Designing a nanobody against a Capnocytophaga helix-turn-helix protein

The target is a DNA-binding helix-turn-helix protein from Capnocytophaga, or possibly one domain of it.

Target sequence: MNNNEILERIKKIRNLRGVKQEYIALQMGMSQSTYSKIENGNQKLTFEVIEKIADVLNIPINHLTQKGIQIIL

Starting nanobody: EVQLLESGGGLVQPGGSLRLSCAASGRLSDFDILAWFRQAPGKERELVSEIMSDGLRVYADSVKGRFTISRDNSKNTLYLQMNSLKPEDTAVYYCNAARRRRSRSREYWGQGTLVTVSS

Here is the predicted structure of the unmutated complex.
């Protein structure tokens, strides 16, 4: 998957879980505005960041990175 | 140590239905992720569906709308309802349970049950 597809999946899962950007930013040790730039594609999305987001959301990393799956609540 | 045992496989015509069951010797509620995988002859094992302890479900695109994962904690059993079966669904189906979402350490596998879809 490309970075834009990964970012869309992050947003989807965060919304499905009812988690705010502020909470994820706090858990990652950054400001909410910095997290928002990452989630909106205005800052580089590294594999380390993806791993940390998956950990905060308590999901396997392949939920964010794997092609050919659908995630529903 | 947890043991997983699949059942419900068999031969079915295209368009038919089967329900797979996975019985566990330990409590399924102790696992964060319960899943079905399948492996067709000459292919790598692939994820079919997952159900997570918080209610999230995952389906492979190839089975979405036809397969439904579920569990019954009172019977300590994971299910896969397979409808509108196609020859492409022919595979050995495996039950999988994992305690940790991130590392997948402490995961367990069943021995598999064969599903054959043929006219």
């Amino acid at each position: 998957m490309n970075n834009n597809e990964i970012l869309e999946r992050i947003k989807k899962i965060r919304n499905l879980r009812g988690v705010k950007q502020e909470y994820i930013a706090l858990q990652m040790g950054m400001s909410q505005s910095t997290y928002s730039k990452i989630e909106n594609g205005n800052q580089k999305l590294t594999f380390e960041v993806i791993e940390k987001i998956a950990d905060v959301l308590n999901i396997p990393i392949n939920h964010l990175t794997q092609k050919g799956i659908q995630i529903i609540l | 140590e947890v043991q997983l045992l699949e059942s419900g496989g068999g031969l079915v015509q295209p368009g038919g239905s089967l329900r797979l069951s996975c019985a566990a010797s330990g409590r399924l509620s102790d696992f964060d992720i319960l899943a079905w995988f399948r492996q067709a002859p000459g292919k790598e094992r692939e994820l079919v569906s997952e159900i997570m302890s918080d209610g999230l479900r995952v389906y492979a695109d190839s089975v979405k709308g036809r397969f439904t994962i579920s569990r019954d904690n009172s019977k300590n059993t994971l299910y896969l309802q397979m409808n509108s079966l196609k020859p492409e669904d022919t595979a050995v189906y495996y039950c999988n349970a994992a305690r940790r979402r991130r590392s997948r350490s402490r995961e367990y596998w069943g021995q598999g049950t064969l599903v054959t879809v043929s006219s």

The site combines a helical surface, around target R17, P60 and H63, with a strand running from I69 to I72. The nanobody's CDR2 initially lies along that strand, pairing backbone to backbone. Numbering is sequential along each chain and follows no antibody scheme.

Every structure and outcome here is a model's prediction, not an experimental result. All swaps are in the binder. Each variant is built on and compared with the template, the best design so far, and its swaps are kept only if it becomes the new template.

1. Q: In CDR2, L56 rests against target I71, and R57 pairs its backbone with target I72. How do L to V at position 56 and R to L at position 57 look for binding? A: Promising: predicted binding improves, and this becomes the template. V56 touches target L73, while L57 keeps the backbone pairing. Valine favors strands and leucine may suit the nonpolar surroundings, but neither swap can be credited separately.

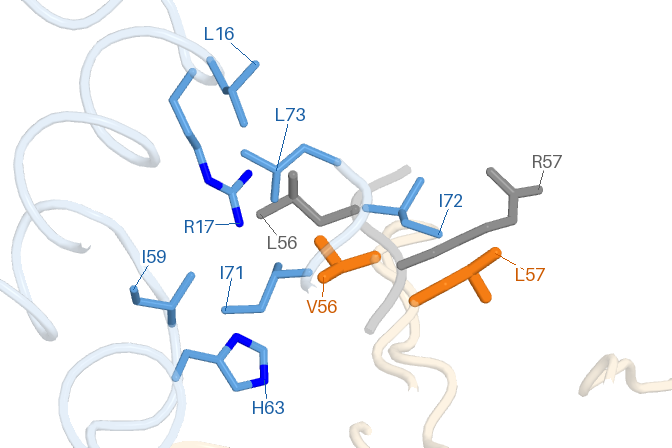
L to V at position 56 and R to L at position 57 near target I71, I72 and L73, with old side chains gray, new ones orange and target residues blue. In every panel, a dashed line is a polar contact in that particular model; the text counts only contacts that most of the models share.

2. Q: M52 in CDR2 touches target P60, while S105 in CDR3 has no steady partner. What word describes the binding consequence of M to W at position 52 with S to Y at position 105? A: Decline, predicted to be large. The model cannot place the binder confidently. Two added aromatic side chains may crowd this template's interface, though there are no reliable contacts to confirm it.

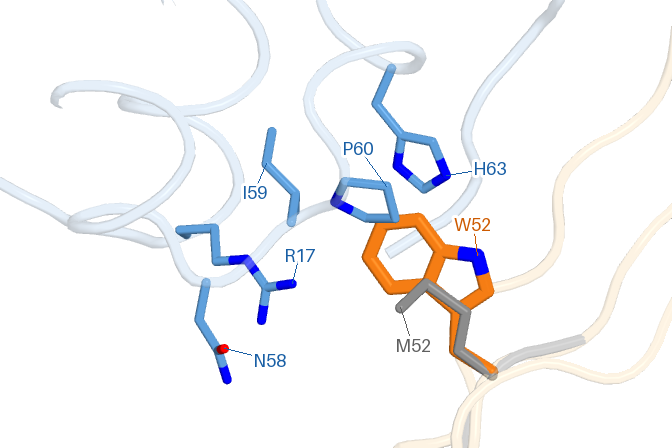
M to W at position 52, laid onto the earlier pose, near target R17, I59, P60 and H63.

3. Q: L57 pairs with the backbone of target I72, and R102 in CDR3 hydrogen-bonds to target D55 and N58. Is binding impaired by L to I at position 57 with R to M at position 102? A: Yes, severely in the prediction, with no dependable pose. Methionine cannot replace arginine's side-chain hydrogen bonds, but either swap could be responsible.

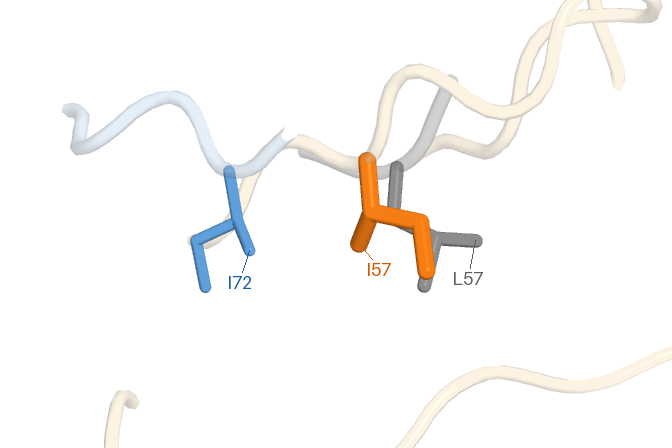
L to I at position 57 beside target I72.

4. Q: In CDR2, G55 grazes target I72, and V58 nestles against target H63, I69 and I71. Are G to E at position 55 and V to T at position 58 a gain, a loss or neutral? A: A large predicted loss, leaving the pose uncertain. Threonine brings a hydroxyl to a mostly nonpolar patch, and glutamate restricts a flexible backbone; either could matter.

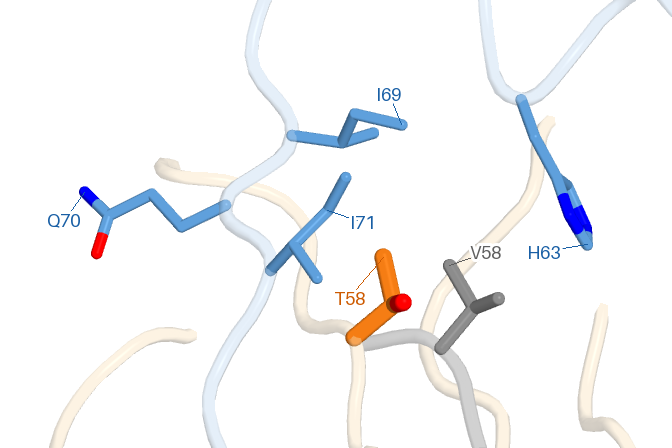
V to T at position 58 among target H63, I69, Q70 and I71.

5. Q: E50 in CDR2 hydrogen-bonds to target H63, and V56 touches target L73. With E to Y at position 50 and V to A at position 56, would binding be weaker or stronger? A: Much weaker, the model predicts, and no convincing pose emerges. Tyrosine may be too bulky beside H63, while alanine offers less nonpolar surface.

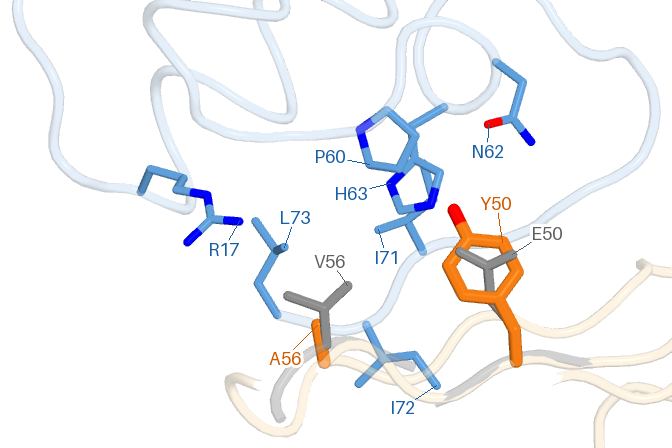
E to Y at position 50 and V to A at position 56, laid onto the earlier pose, near target H63, I71 and L73.

6. Q: L57 meets target I72 through its backbone. How does L to Q at position 57 look on its own? A: Very poor: predicted binding deteriorates and the pose becomes unreliable. Glutamine can make the same backbone bonds, and polar arginine held a pose here at the start, so the contacts do not explain this.

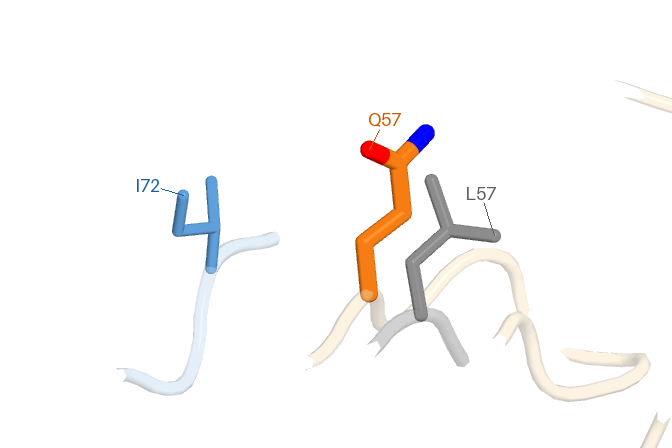
L to Q at position 57 beside target I72.

7. Q: E50 hydrogen-bonds to target H63, and S105 lacks a steady contact. What word sums up E to S at position 50 with S to Y at position 105? A: Improvement, predicted to be large, making this the template. The pose shifts. S50 still bonds to H63, while Y105 lies against target D55, N58 and I59 and bonds to the I59 backbone. Binder V56 leaves target L73, and M52 moves from target P60 to R17. The smaller serine may let the binder settle where tyrosine can reach the target.

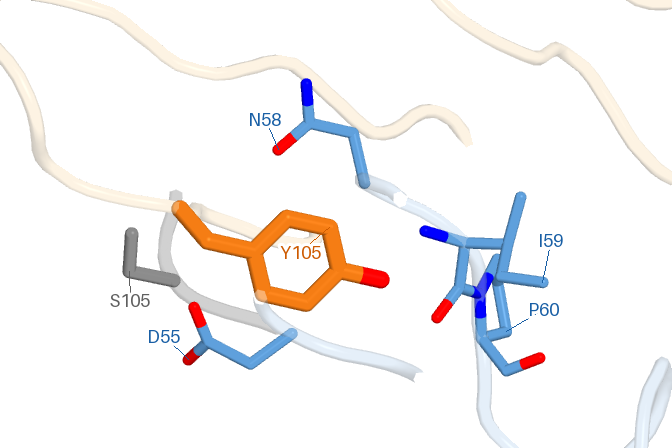
S to Y at position 105 near target D55, N58, I59 and P60, with the old binder laid onto the new pose.

8. Q: M52 now leans on target R17. Is binding impaired by M to W at position 52? A: Not at all; it is predicted to be greatly enhanced, and this becomes the template. W52 spreads across target I13, L16, R17, I59 and H63, its broad ring apparently filling a largely nonpolar patch. Variant 2 differs only in having E50, so the tryptophan and tyrosine pair seems to depend on the change to serine there.

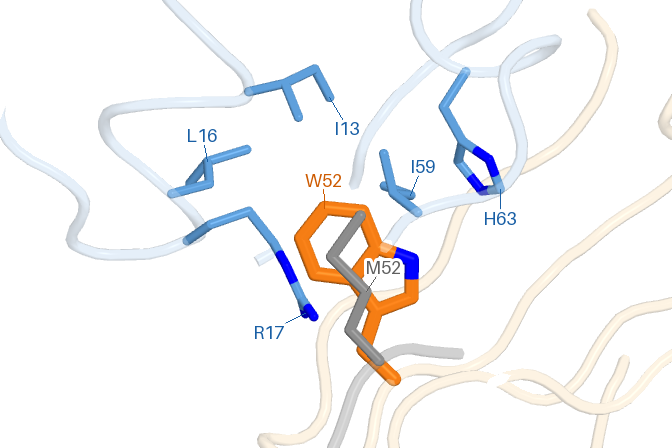
M to W at position 52 against target I13, L16, R17, I59 and H63.

9. Q: Y59 in CDR2 pairs with the backbone of target Q70 and covers target I72; Y105 lies against target D55, N58 and I59. Are Y to R at position 59 and Y to L at position 105 a gain, a loss or neutral? A: A predicted loss. R59 keeps the pairing but loses I72. L105 touches target N58, I59 and P60 but cannot bond to the I59 backbone. Losing either ring could account for the drop.

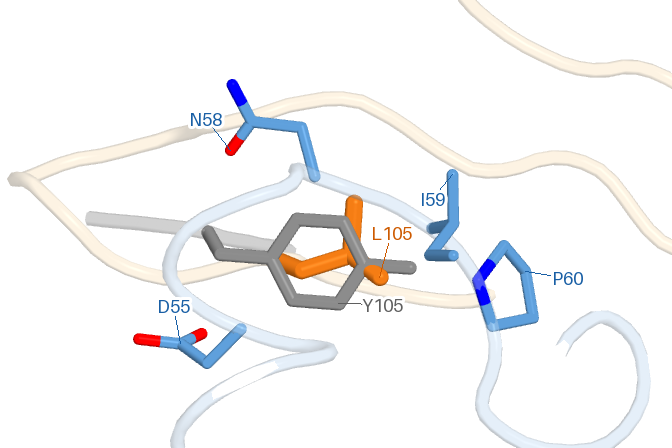
Y to L at position 105 near target D55, N58, I59 and P60.

10. Q: W52 covers target I13, L16, R17, I59 and H63. Would W to K at position 52 bind more weakly or more strongly? A: Far more weakly, by prediction, with no trustworthy pose. Lysine probably covers the patch poorly and brings a positive charge close to R17.

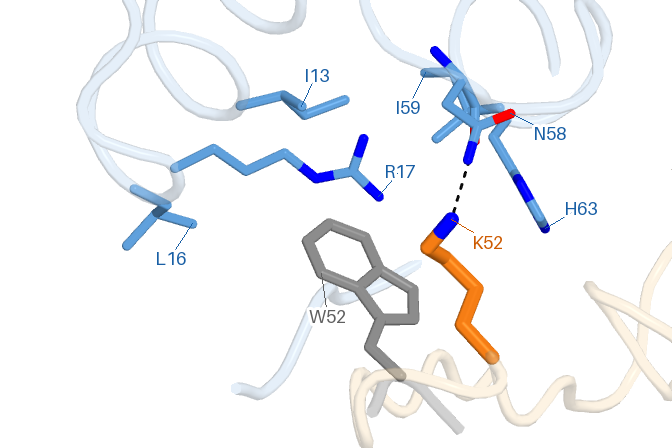
W to K at position 52 near target I13, L16, R17, I59 and H63.

11. Q: V58 sits against target H63, I69 and I71. How does V to L at position 58 look? A: Very poor; predicted binding falls sharply. L58 touches the same residues, but binder I33 in CDR1 loses target R17 and I59. The longer side chain may nudge the binder out of its close fit.

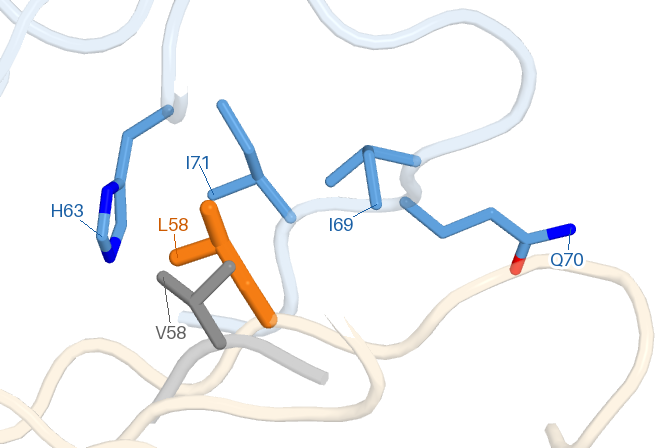
V to L at position 58 among target H63, I69, Q70 and I71.

12. Q: R100 in CDR3 forms a salt bridge with target D55 and hydrogen-bonds to its backbone and to target N58. What is the effect of R to N at position 100? A: None, or nearly so, in the prediction, and the template stays. N100 gives up D55 but still bonds to N58, suggesting that the salt bridge is dispensable.

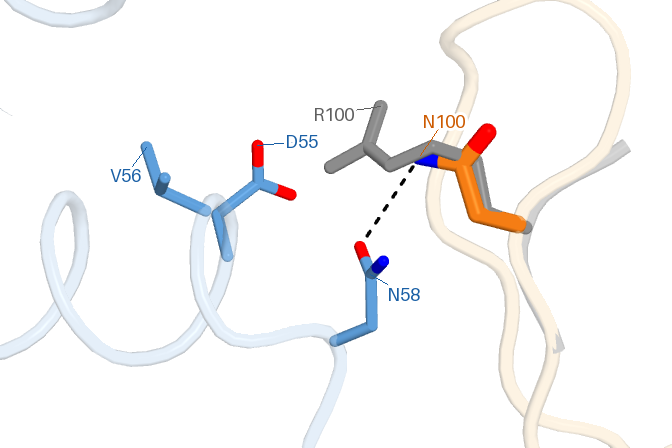
R to N at position 100 near target D55, V56 and N58.

13. Q: D32 in CDR1 forms a salt bridge with target R17, and Y105 bonds to the backbone of target I59. Is binding impaired by D to S at position 32 with Y to L at position 105? A: Yes, heavily, the model predicts. S32 only brushes target N58, L105 lacks the I59 bond, and binder W52 loses target L16. Leucine appears in both this decline and variant 9, which casts suspicion on it without isolating it.

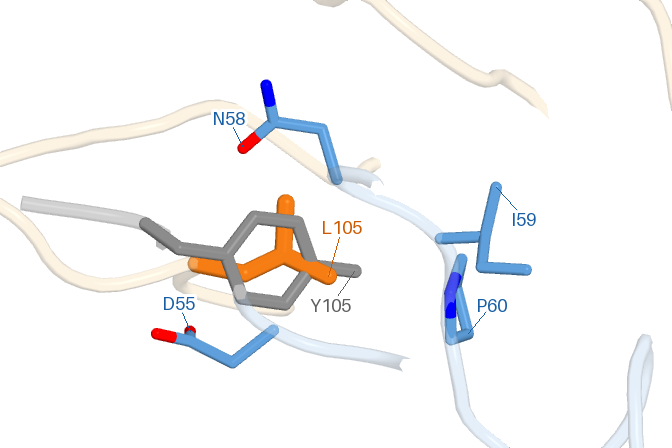
Y to L at position 105 beside target D55, N58, I59 and P60.

14. Q: D32 pairs its charge with target R17, and D54 in CDR2 just reaches target L16. Are D to S at position 32 and D to N at position 54 a gain, a loss or neutral? A: Predicted to be roughly neutral, so the template stays. S32 hydrogen-bonds to R17, and N54 to the L16 backbone. Uncharged polar groups seem adequate here.

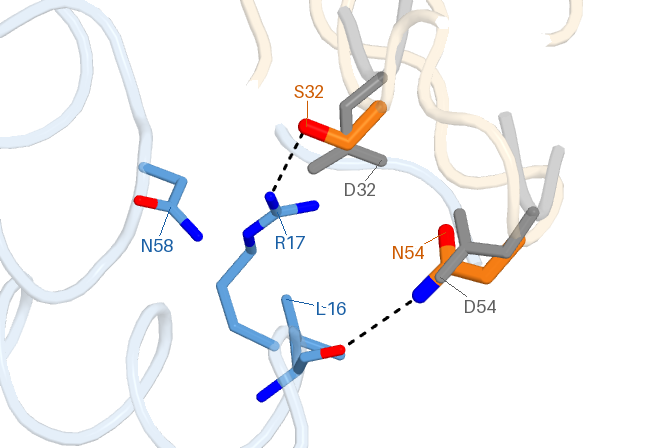
D to S at position 32 and D to N at position 54 near target L16, R17 and N58.

15. Q: Y59 engages target Q70 and I72, and R100 bonds to target D55 and N58. With Y to K at position 59 and R to M at position 100, would binding be weaker or stronger? A: Much weaker, most likely, according to the model. K59 retains the Q70 pairing but leaves I72, and M100 touches N58 without a hydrogen bond. Since asparagine is tolerated at 100, the missing ring or N58 bond is a likelier cause than the lost salt bridge.

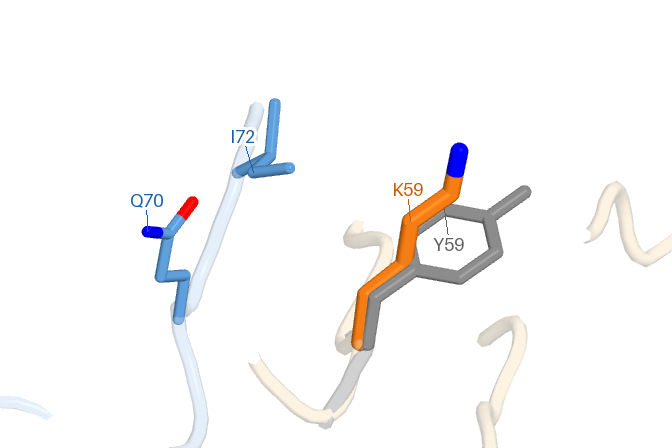
Y to K at position 59 beside target Q70 and I72.

16. Q: V58 contacts target H63, I69 and I71, and Y105 contacts target D55, N58 and I59. How do V to A at position 58 and Y to T at position 105 look? A: Poor; predicted binding deteriorates. A58 scarcely reaches its neighbors, and T105 hydrogen-bonds to D55 and N58 but loses I59. The added polar bonds apparently cannot make up for reduced packing.

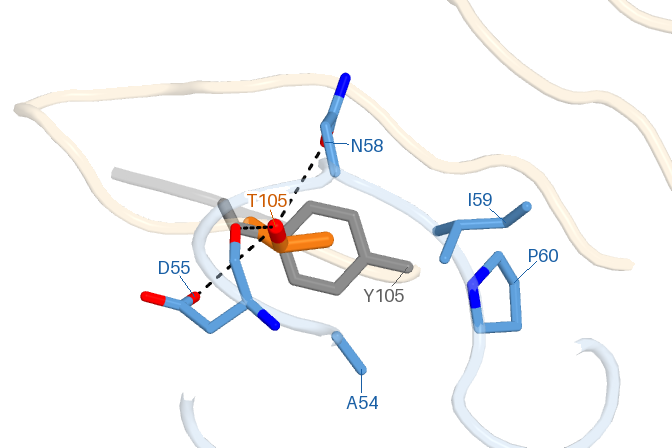
Y to T at position 105 near target D55, N58, I59 and P60.

17. Q: D32 makes its salt bridge with target R17. What word describes the effect of D to S at position 32 alone? A: None to speak of is predicted, and the template stays. S32 hydrogen-bonds to R17, which seems sufficient. This points to the leucine at 105, alone or in combination, as the trouble in variant 13.

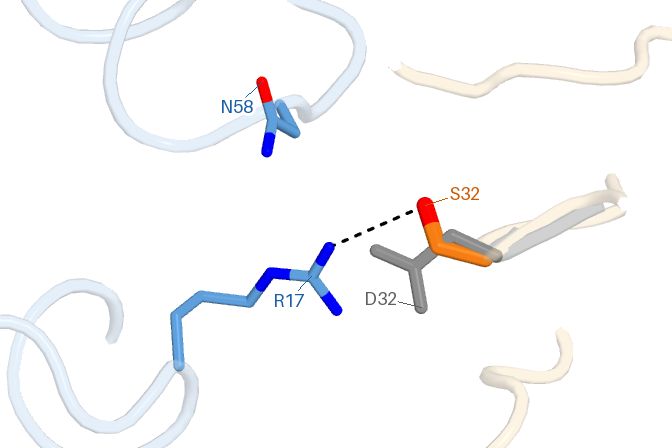
D to S at position 32 near target R17 and N58.

18. Q: S50 hydrogen-bonds to target H63, and Y59 engages target Q70 and I72. Is binding impaired by S to G at position 50 with Y to N at position 59? A: Yes, and the predicted drop is large. G50 has no steady contact, N59 keeps only the backbone pairing, and binder V58 loses H63. Both swaps remove side-chain contacts, so either may contribute.

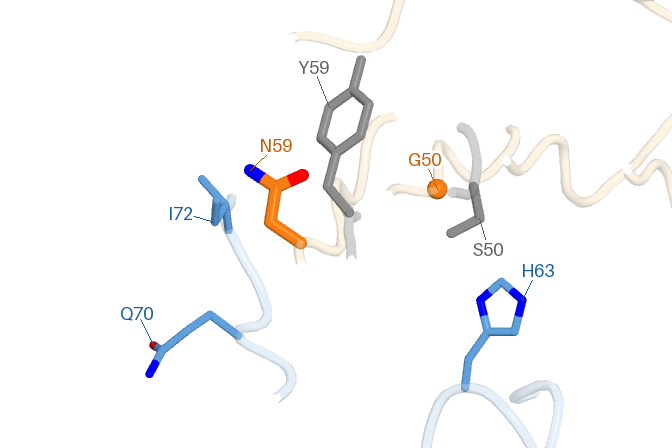
S to G at position 50 and Y to N at position 59 near target H63, Q70 and I72.

19. Q: W52 spans target I13, L16, R17, I59 and H63, while D54 grazes L16. Are W to Y at position 52 and D to N at position 54 a gain, a loss or neutral? A: A large predicted loss. Y52 retains only R17 and H63, and N54 still just brushes L16. Asparagine is tolerated in variant 14, so the likelier cause is tyrosine's smaller ring missing the nonpolar residues.

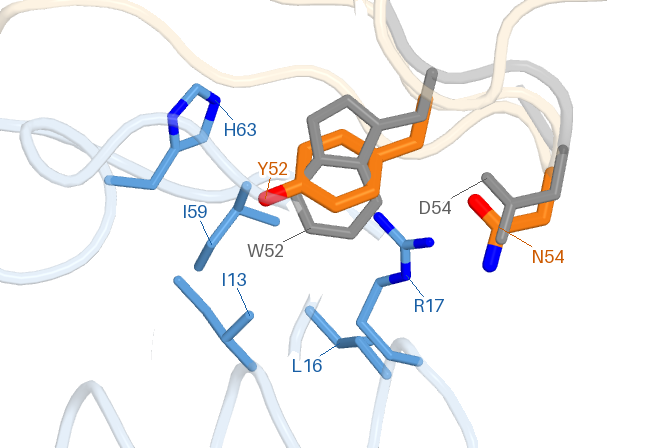
W to Y at position 52 and D to N at position 54 near target I13, L16, R17, I59 and H63.

The best design overall is variant 8, which has a confidently modelled interface and is predicted to bind far better than the start. It carries E to S at position 50, M to W at 52, L to V at 56, R to L at 57 and S to Y at 105.

Final sequence: EVQLLESGGGLVQPGGSLRLSCAASGRLSDFDILAWFRQAPGKERELVSSIWSDGVLVYADSVKGRFTISRDNSKNTLYLQMNSLKPEDTAVYYCNAARRRRSRYREYWGQGTLVTVSS

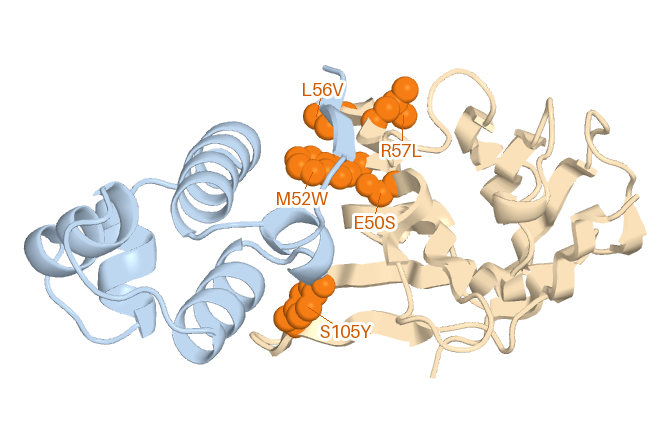
The whole final complex, with the target pale blue, the binder pale orange and side chains that differ from the start as orange spheres.

On the target's helical surface, the predictions favor tryptophan at binder position 52, covering target I13, L16, R17, I59 and H63. They pair it with a small hydrogen-bonding serine at 50 facing target H63, and tyrosine at 105 against target D55, N58 and I59.

Along the target strand, they favor backbone pairing from binder positions 57, 59 and 61 to target I72, Q70 and G68. The preferred side chains are leucine at 57, a compact valine at 58 against target I69 and I71, and tyrosine at 59 over target I72, although the evidence for that tyrosine comes only from paired swaps.

Binder positions 32, 54 and 100 appear to accept uncharged polar residues. The predictions argue against lysine or tyrosine at 52, glutamine at 57, leucine at 58, replacing either tyrosine at 59 or 105, and adding the aromatic pair at 52 and 105 while glutamate remains at 50.